The target was the bacterial nucleotidyl transferase AbiEii toxin of a type IV toxin-antitoxin system, or possibly one domain of it.

Target sequence: MHNTIDARIVFGFRGETHSPTATIDLDQLMESGDESPDLHRLLARLNQIDTYSYLYEVMEATPIEFSTPRGLAIECLSDGHFDLQKFIQLWQQQPEFAALHKIAKEHLAIDDLAQHPNIHAALRAAFDAGKQAND

The site combined a helical stretch with neighboring strands and loops. The binder was a 116-residue nanobody (VHH), and both chains were numbered sequentially.

Starting nanobody: EVQLVESGGGLVQAGGSLRLSCAASGSISSKYSAGWYRQAPGKQRVVVASIFPDGDLDYSNSVKGRFTISRDNAKNTVYLQMNSLKPEDTAVYYCWLRQKGETHYWGQGTQVTVSS

Here is the predicted structure of the unmutated complex.
């Protein structure tokens, strides 16, 4: 299951409407190890918006519109409000995370897989490939 | 710790004027950006006026020509002069301050109600 959510900010600046938009990969976000992700900065980066610009200052003052949650994110979006802390808790409790943590600890001597996002992603990809092969 | 207090809101008939003030508890330097946003019932907040450190100004199309943002750094105050008010201007108005790399500071808001 791939955990994503669509995000958009719609705001005006110097007479023009801006609508930076992205599908946020929540699995990648969790694997980064950031305890308090800055979704405005992430959305700016994904839309090539300079976070030192005046345009970004207006963008950051505007709330993010979330939609189209996928995976665990479906349980975290209510009335346009995305509960990131609830998503983090659900993501950390996944059975797949427990299995990958066990594999990383036993075979790679990694105690905290969240500190190794590249290895986490590779293990997840291999796990998913193994599941599809048995189907 | 910077606290912002908005004032100057109230009930006014369409075509009238109001002047909003936003007093800061700390010194406002020319390095801060400042602005006003508003939130009408059931809608998301929108930024309506901004003043940047270089003195550049920005207004939403809905208020351009009717609203004027200004600041008085000696009084630690940001102003919004609102003229030719319309019923669609009815909202809670919040001021904000921001220095680059920092989180925005927000006030608690002042209600503006424009009757037809």
């Amino acid at each position: 299951m791939h955990n994503t959510i669509d995000a958009r900010i719609v705001f005006g600046f110097r007479g023009e409407t801006h609508s930076p938009t992205a599908t946020i990969d929540l699995d990648q976000l969790m694997e980064s190890g950031d305890e308090s992700p800055d979704l405005h900065r992430l959305l700016a980066r994904l839309n090539q918006i300079d976070t030192y610009s005046y345009l970004y200052e207006v963008m950051e003052a505007t709330p993010i519109e979330f939609s189209t949650p996928r995976g665990l994110a479906i349980e975290c979006l209510s009335d346009g409000h995305f509960d990131l802390q609830k998503f983090i808790q659900l993501w950390q409790q996944q059975p797949e995370f427990a299995a990958l943590h066990k594999i990383a600890k036993e075979h790679l001597a990694i105690d905290d897989l969240a500190q190794h996002p590249n290895i986490h992603a590779a293990l997840r990809a291999a796990f998913d490939a193994g599941k599809q092969a048995n189907d | 710790e910077v606290q912002l207090v908005e004032s100057g809101g109230g009930l006014v008939q369409a075509g009238g004027s109001l002047r909003l003030s936003c007093a800061a508890s700390g010194s406002i330097s020319s390095k801060y950006s400042a602005g006003w946003y508003r939130q009408a019932p059931g809608k998301q907040r929108v930024v309506v006026a901004s003043i940047f450190p270089d003195g550049d100004l920005d207004y939403s199309n809905s208020v351009k020509g009717r609203f004027t943002i200004s600041r008085d750094n000696a009084k630690n105050t940001v102003y919004l002069q609102m003229n030719s008010l319309k019923p669609e201007d009815t909202a809670v108005y919040y001021c904000w301050l921001r220095q680059k790399g920092e989180t925005h500071y927000w006030g608690q808001g002042t209600q503006v109600t424009v009757s037809s």

The target's helical stretch ran from Tyr54 to Ala61, flanked by Tyr52 and Pro63, with Phe13 and Arg14 nearby. Each round tested one or more replacements in the best design so far, the incumbent. All structures were modeled, so every effect on binding was a prediction rather than a measurement.

In round 1, engineering S50T/F52W into the starting design greatly loosened predicted binding. The binder's Phe52, in CDR2, had rested against the target's Phe13 and Tyr54, while Ser50 only grazed Val58. The variant could not be placed reliably on the target. Both replacements added bulk and may have crowded this aromatic patch, but their effects could not be separated.

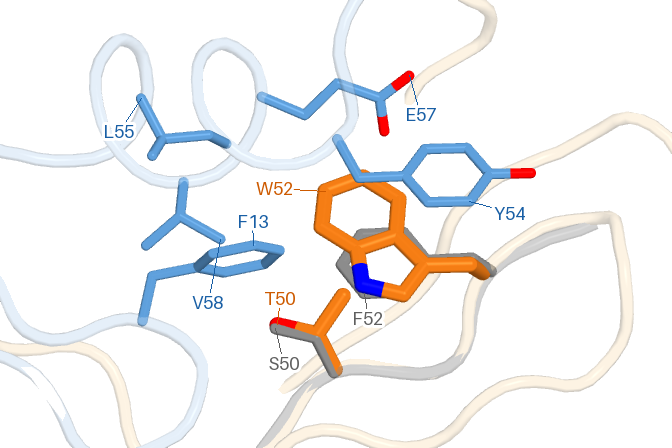
S50T/F52W laid onto the earlier design's pose, with old side chains gray, new ones orange, and target Phe13, Tyr54, Leu55, Glu57 and Val58 blue. Here and below, any dashes link polar atoms that lie close in one sampled model; the text goes by what most predictions agree on, which may be fewer bonds.

Round 2 set D56W against the incumbent, and predicted binding was weaker. Asp56 in CDR2 had formed a salt bridge with the target's Arg14. Tryptophan gave no dependable pose, and a large uncharged ring was presumably a poor substitute for a small polar partner of that arginine.

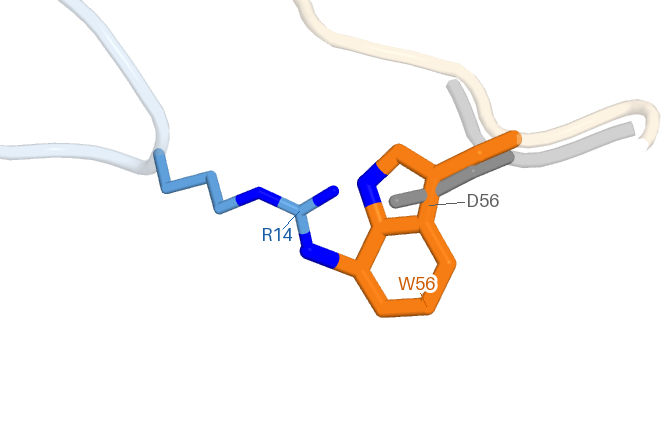
D56W beside target Arg14.

Computationally, the binder carrying F52L in round 3 bound far less favorably than the incumbent, and its position on the target became uncertain. Leucine was still hydrophobic, but it lacked the flat ring that had probably suited the target's Phe13 and Tyr54.

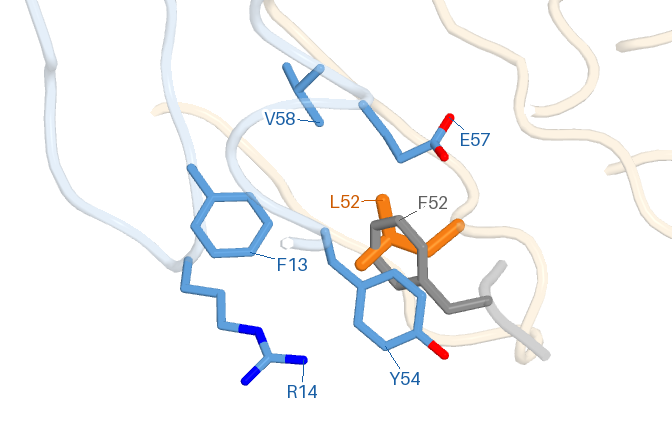
F52L with target Phe13, Arg14, Tyr54, Glu57 and Val58.

Introduced in round 4, D58L sharply weakened predicted binding. The binder's Asp58, also in CDR2, had lain against the target's Phe13 and Arg14 and hydrogen-bonded to the Arg14 backbone. No convincing complex emerged with leucine, whose side chain is similar in shape but cannot accept a hydrogen bond.

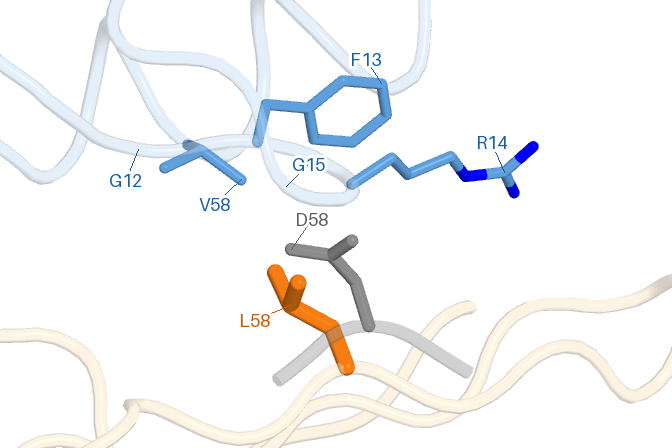
D58L with target Gly12, Phe13, Arg14, Gly15 and Val58.

Round 5 compared S33T with the incumbent, and modeled binding was stronger. Ser33 in CDR1 had hydrogen-bonded to the target's Glu57. Threonine kept that bond and also packed against the glutamate, while the binder's framework Tyr37 gained contact with the target's Ala61. The extra methyl group likely improved the fit without sacrificing the hydroxyl. This design became the incumbent.

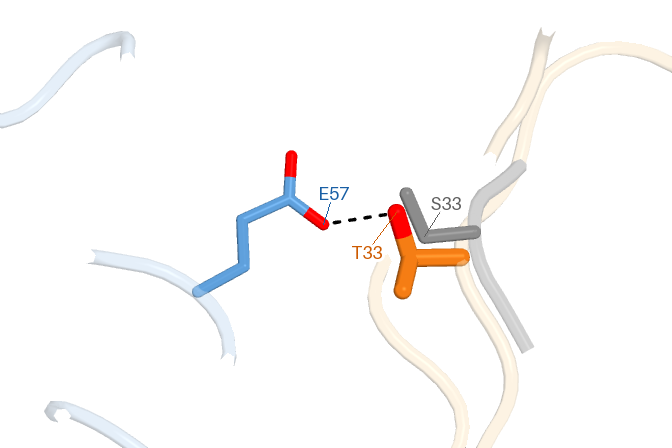
S33T beside target Glu57.

In round 6, the binder carrying D56G/E102Q was computed to bind less well than the incumbent. Glycine gave up the salt bridge to the target's Arg14 and made no lasting contact in its place. Position 102 in CDR3 had no steady hold on the target as either glutamate or glutamine. The lost bridge was therefore the likelier cause, although neither replacement was tested alone.

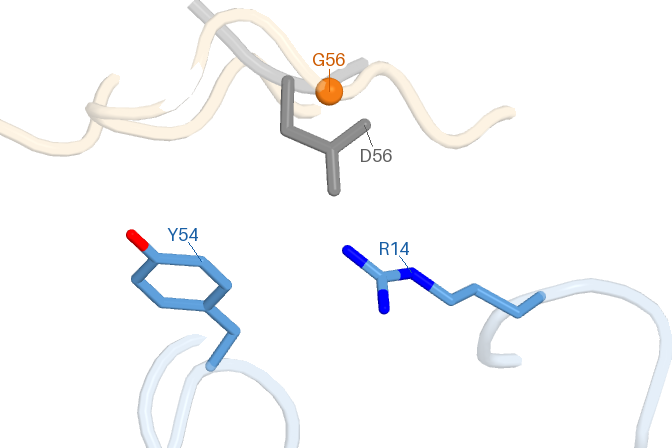
D56G with target Arg14 and Tyr54.

Placed in the incumbent in round 7, F52Y greatly loosened predicted binding. The binder's Phe52 by then touched the target's Val58 as well as Phe13 and Tyr54, whereas the tyrosine variant had no trustworthy pose. The added hydroxyl may have been awkward to accommodate among these largely nonpolar neighbors.

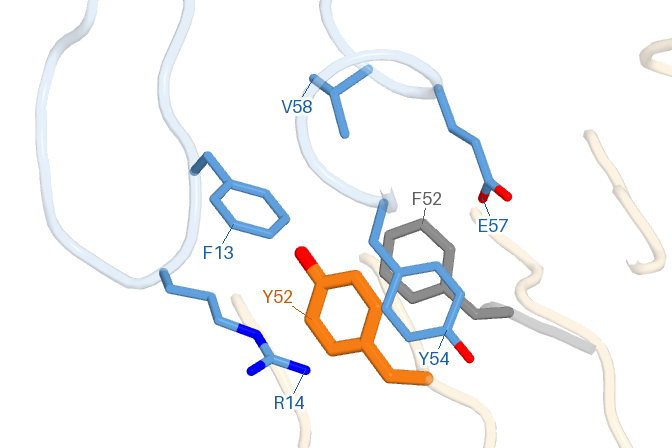
F52Y with target Phe13, Arg14, Tyr54, Glu57 and Val58.

Round 8 measured D54Y against the incumbent by computation, and the two were about equivalent. Asp54 in CDR2 had hydrogen-bonded to and leaned on the target's Tyr54. The binder's new tyrosine made no persistent contact, and its Thr33 stopped packing against the target's Glu57. That these losses cost so little suggested the aspartate was dispensable, but the incumbent stayed.

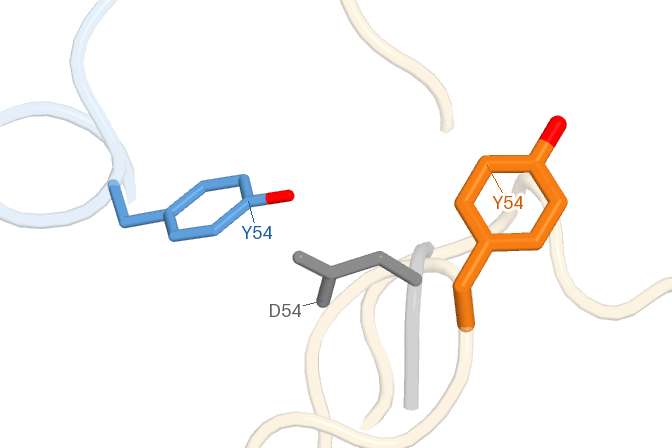
D54Y beside target Tyr54.

Computationally, the binder carrying D58L in round 9, this time alongside Thr33, bound far worse than the incumbent. Again no reliable pose replaced the aspartate's packing on the target's Phe13 and Arg14 or its bond to the Arg14 backbone. The gain in CDR1 evidently could not make up for a nonpolar side chain here.

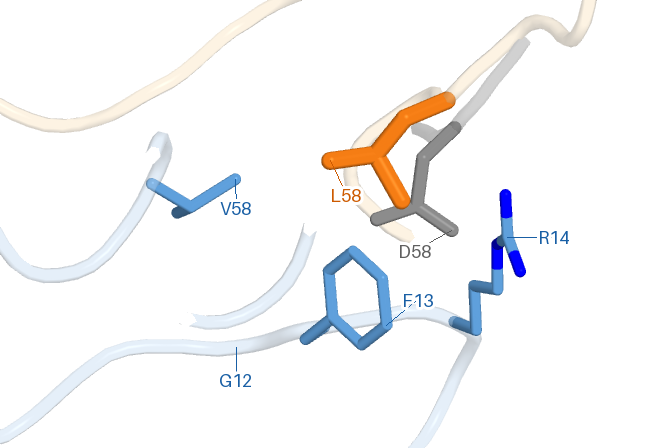
D58L with target Gly12, Phe13, Arg14 and Val58.

Engineered into the Thr33 design in round 10, F52L severely reduced predicted binding. As in round 3, the variant could not be docked with any certainty. The repeat supported the idea that the target's Phe13, Tyr54 and Val58 needed more than hydrophobicity from this binder residue.

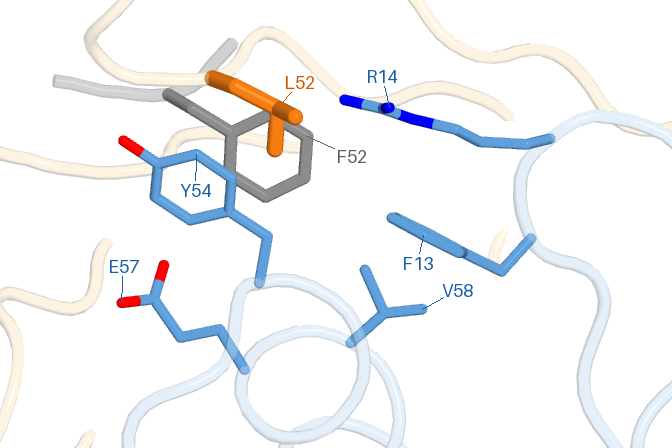
F52L with target Phe13, Arg14, Tyr54, Glu57 and Val58.

Round 11 set D58E/W96Y against the incumbent, and predicted binding was much weaker. Asp58 had held the target's Phe13 and Arg14, and Trp96 in CDR3 had covered Glu57 and Ala61. The variant's placement was uncertain. Glutamate kept the charge, but its extra length may have spoiled the backbone hydrogen bond. The smaller ring at 96 could also have contributed.

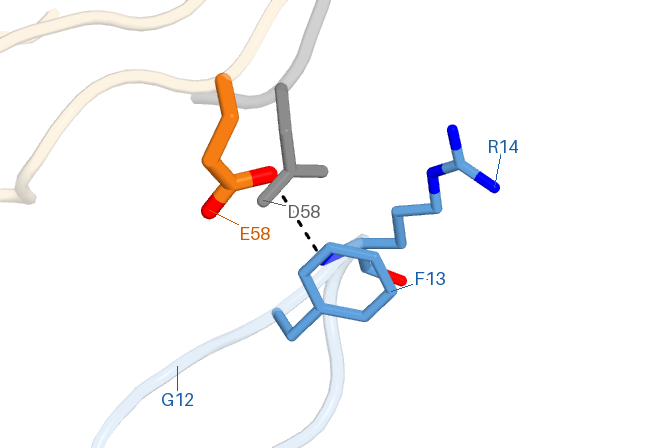
D58E with target Gly12, Phe13 and Arg14.

In round 12, the modeled binder carrying F52Y/D56M bound far less favorably than the incumbent and found no dependable pose. The pair altered the ring facing the target's Phe13, Tyr54 and Val58 and removed the charge paired with Arg14. Because F52Y alone had already caused a large drop, this said little about methionine.

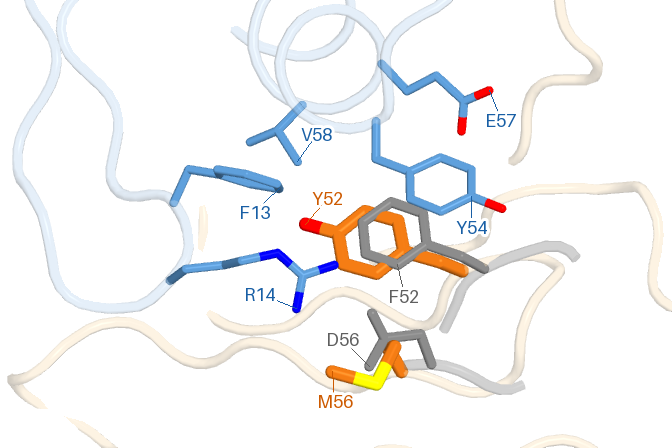
F52Y/D56M with target Phe13, Arg14, Tyr54, Glu57 and Val58.

Introduced in round 13, D54N/K100R tightened predicted binding. Asn54 still packed against the target's Tyr54, though without the aspartate's hydrogen bond. Lys100 in CDR3 had touched the target's Tyr52 in the starting model but had no steady contact in the incumbent. Arg100 lay against that tyrosine and formed a salt bridge with Glu57, while the binder's Thr33 lost its packing on the same glutamate.

Adding a positive group and removing a negative one might both have suited the acidic helix, so neither replacement could take sole credit. The pair was carried forward.

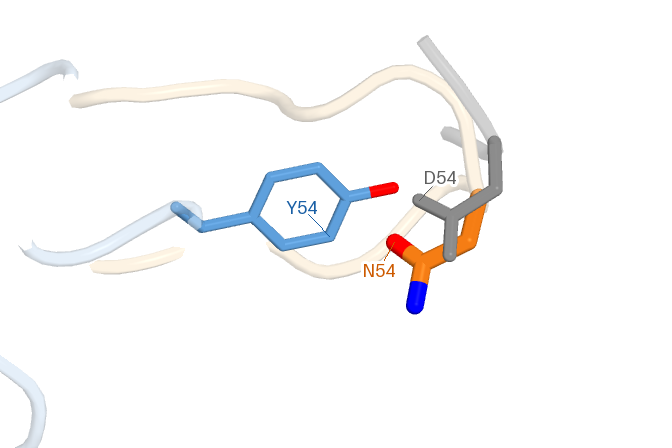
D54N beside target Tyr54.

Round 14 compared R98H with the new incumbent, and computed binding was stronger. Arg98 in CDR3 had formed a salt bridge with the target's Glu60. Histidine instead hydrogen-bonded to Glu57 and packed against it, and the binder's Thr33 regained its packing there. A compact polar ring apparently fitted this spot well enough to outweigh the lost charge pair. His98 joined the incumbent.

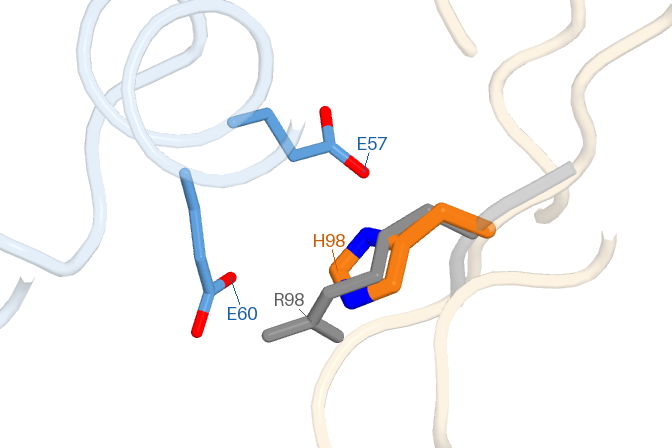
R98H with target Glu57 and Glu60.

Computationally, the binder carrying D56S in round 15 bound comparably to the incumbent. Serine exchanged the salt bridge to the target's Arg14 for a hydrogen bond. Taken with the tryptophan, glycine and methionine variants, this suggested that a polar link to the arginine mattered more than a full negative charge. Asp56 was retained.

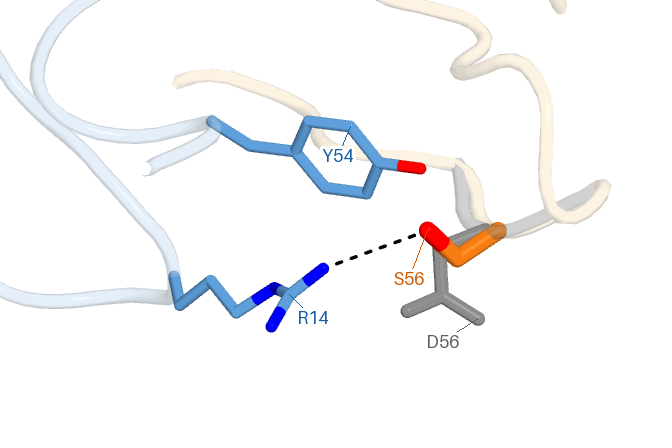
D56S with target Arg14 and Tyr54.

Engineered into the incumbent in round 16, T103E left predicted binding essentially unchanged. Neither threonine nor glutamate at this CDR3 position engaged the target consistently, so the new charge probably had little to act on. The replacement was not kept.

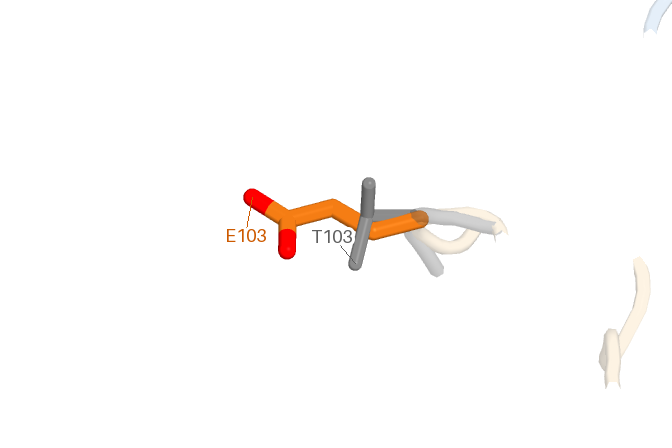
T103E, with no target residue close enough to be drawn.

Round 17 set W96H against the incumbent, and predicted binding was equivalent. Tryptophan had packed against the target's Glu57 and Ala61, whereas histidine reached only Ala61. The binder's Thr33 also lost its hydrogen bond and packing with Glu57, and its Tyr37 lost a hydrogen bond to the target's Val58 backbone. The contacts did not explain why the outcome held steady. Trp96 stayed.

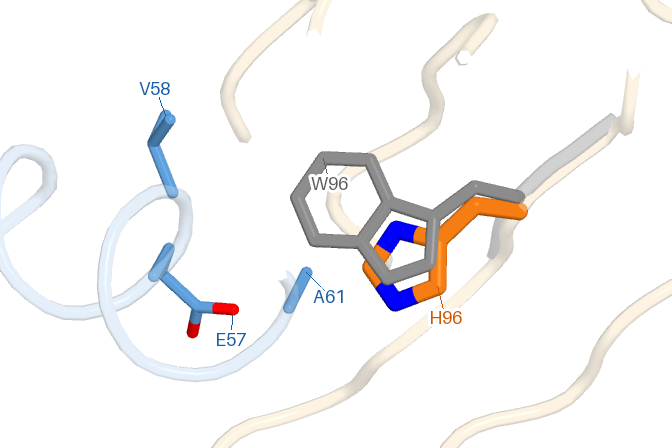
W96H with target Glu57, Val58 and Ala61.

In round 18, the binder carrying F52Y/R100M was computed to bind less favorably than the incumbent. This time the binder's tyrosine settled against the target's Phe13 and Tyr54, but it missed Val58. Met100 touched the target's Tyr52, Ser53 and Tyr54, where Arg100 by then had touched only Tyr52. Elsewhere, the binder lost the Tyr37 bond to the Val58 backbone, the Asn54 backbone bond to Tyr54 and the Asp58 packing on Phe13.

A tyrosine-induced shift in the interface would have agreed with the earlier rounds, though the loss of charge at 100 might also have mattered. The incumbent remained.

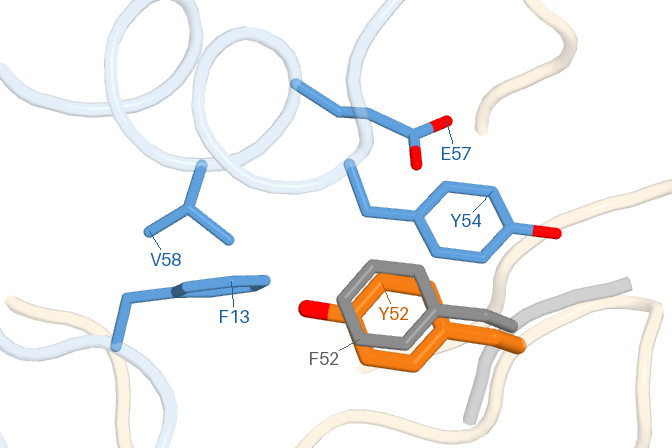
F52Y with target Phe13, Tyr54, Glu57 and Val58.

The best design overall was the one from round 14, carrying S33T/D54N/R98H/K100R. It was predicted to bind far better than the starting nanobody, with a confidently modeled interface.

Final nanobody: EVQLVESGGGLVQAGGSLRLSCAASGSISSKYTAGWYRQAPGKQRVVVASIFPNGDLDYSNSVKGRFTISRDNAKNTVYLQMNSLKPEDTAVYYCWLHQRGETHYWGQGTQVTVSS

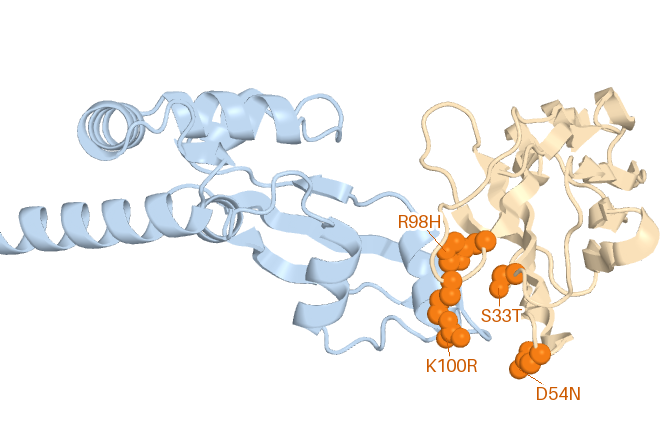
The whole final complex, with the target pale blue, the binder pale orange and side chains that differ from the start as orange spheres.

The predictions favored two anchors in CDR2: phenylalanine at 52 against the target's Phe13, Tyr54 and Val58, and aspartate at 58 against Phe13 and the Arg14 backbone. Every variant that altered either fared worse. Position 56 suited a small polar partner for the target's Arg14, either aspartate or serine.

Along the helix, the models favored compact residues that could both hydrogen-bond to the target's Glu57 and pack against it, namely Thr33 and His98. Asn54 and Arg100 were favored as a pair, resting on the target's Tyr54 and Tyr52, though the Arg100 salt bridge did not persist in the final model. The binder's His104 and framework Tyr37, Gln44, Arg45, Val47 and Trp106 covered the target from Val58 to Glu65, but were never varied.

Binder positions 54, 96 and 103 tolerated tyrosine, histidine and glutamate respectively, without predicted gain. The predictions argued against leucine or tyrosine at 52, leucine at 58, and side chains at 56 that offered the target's Arg14 no small polar group.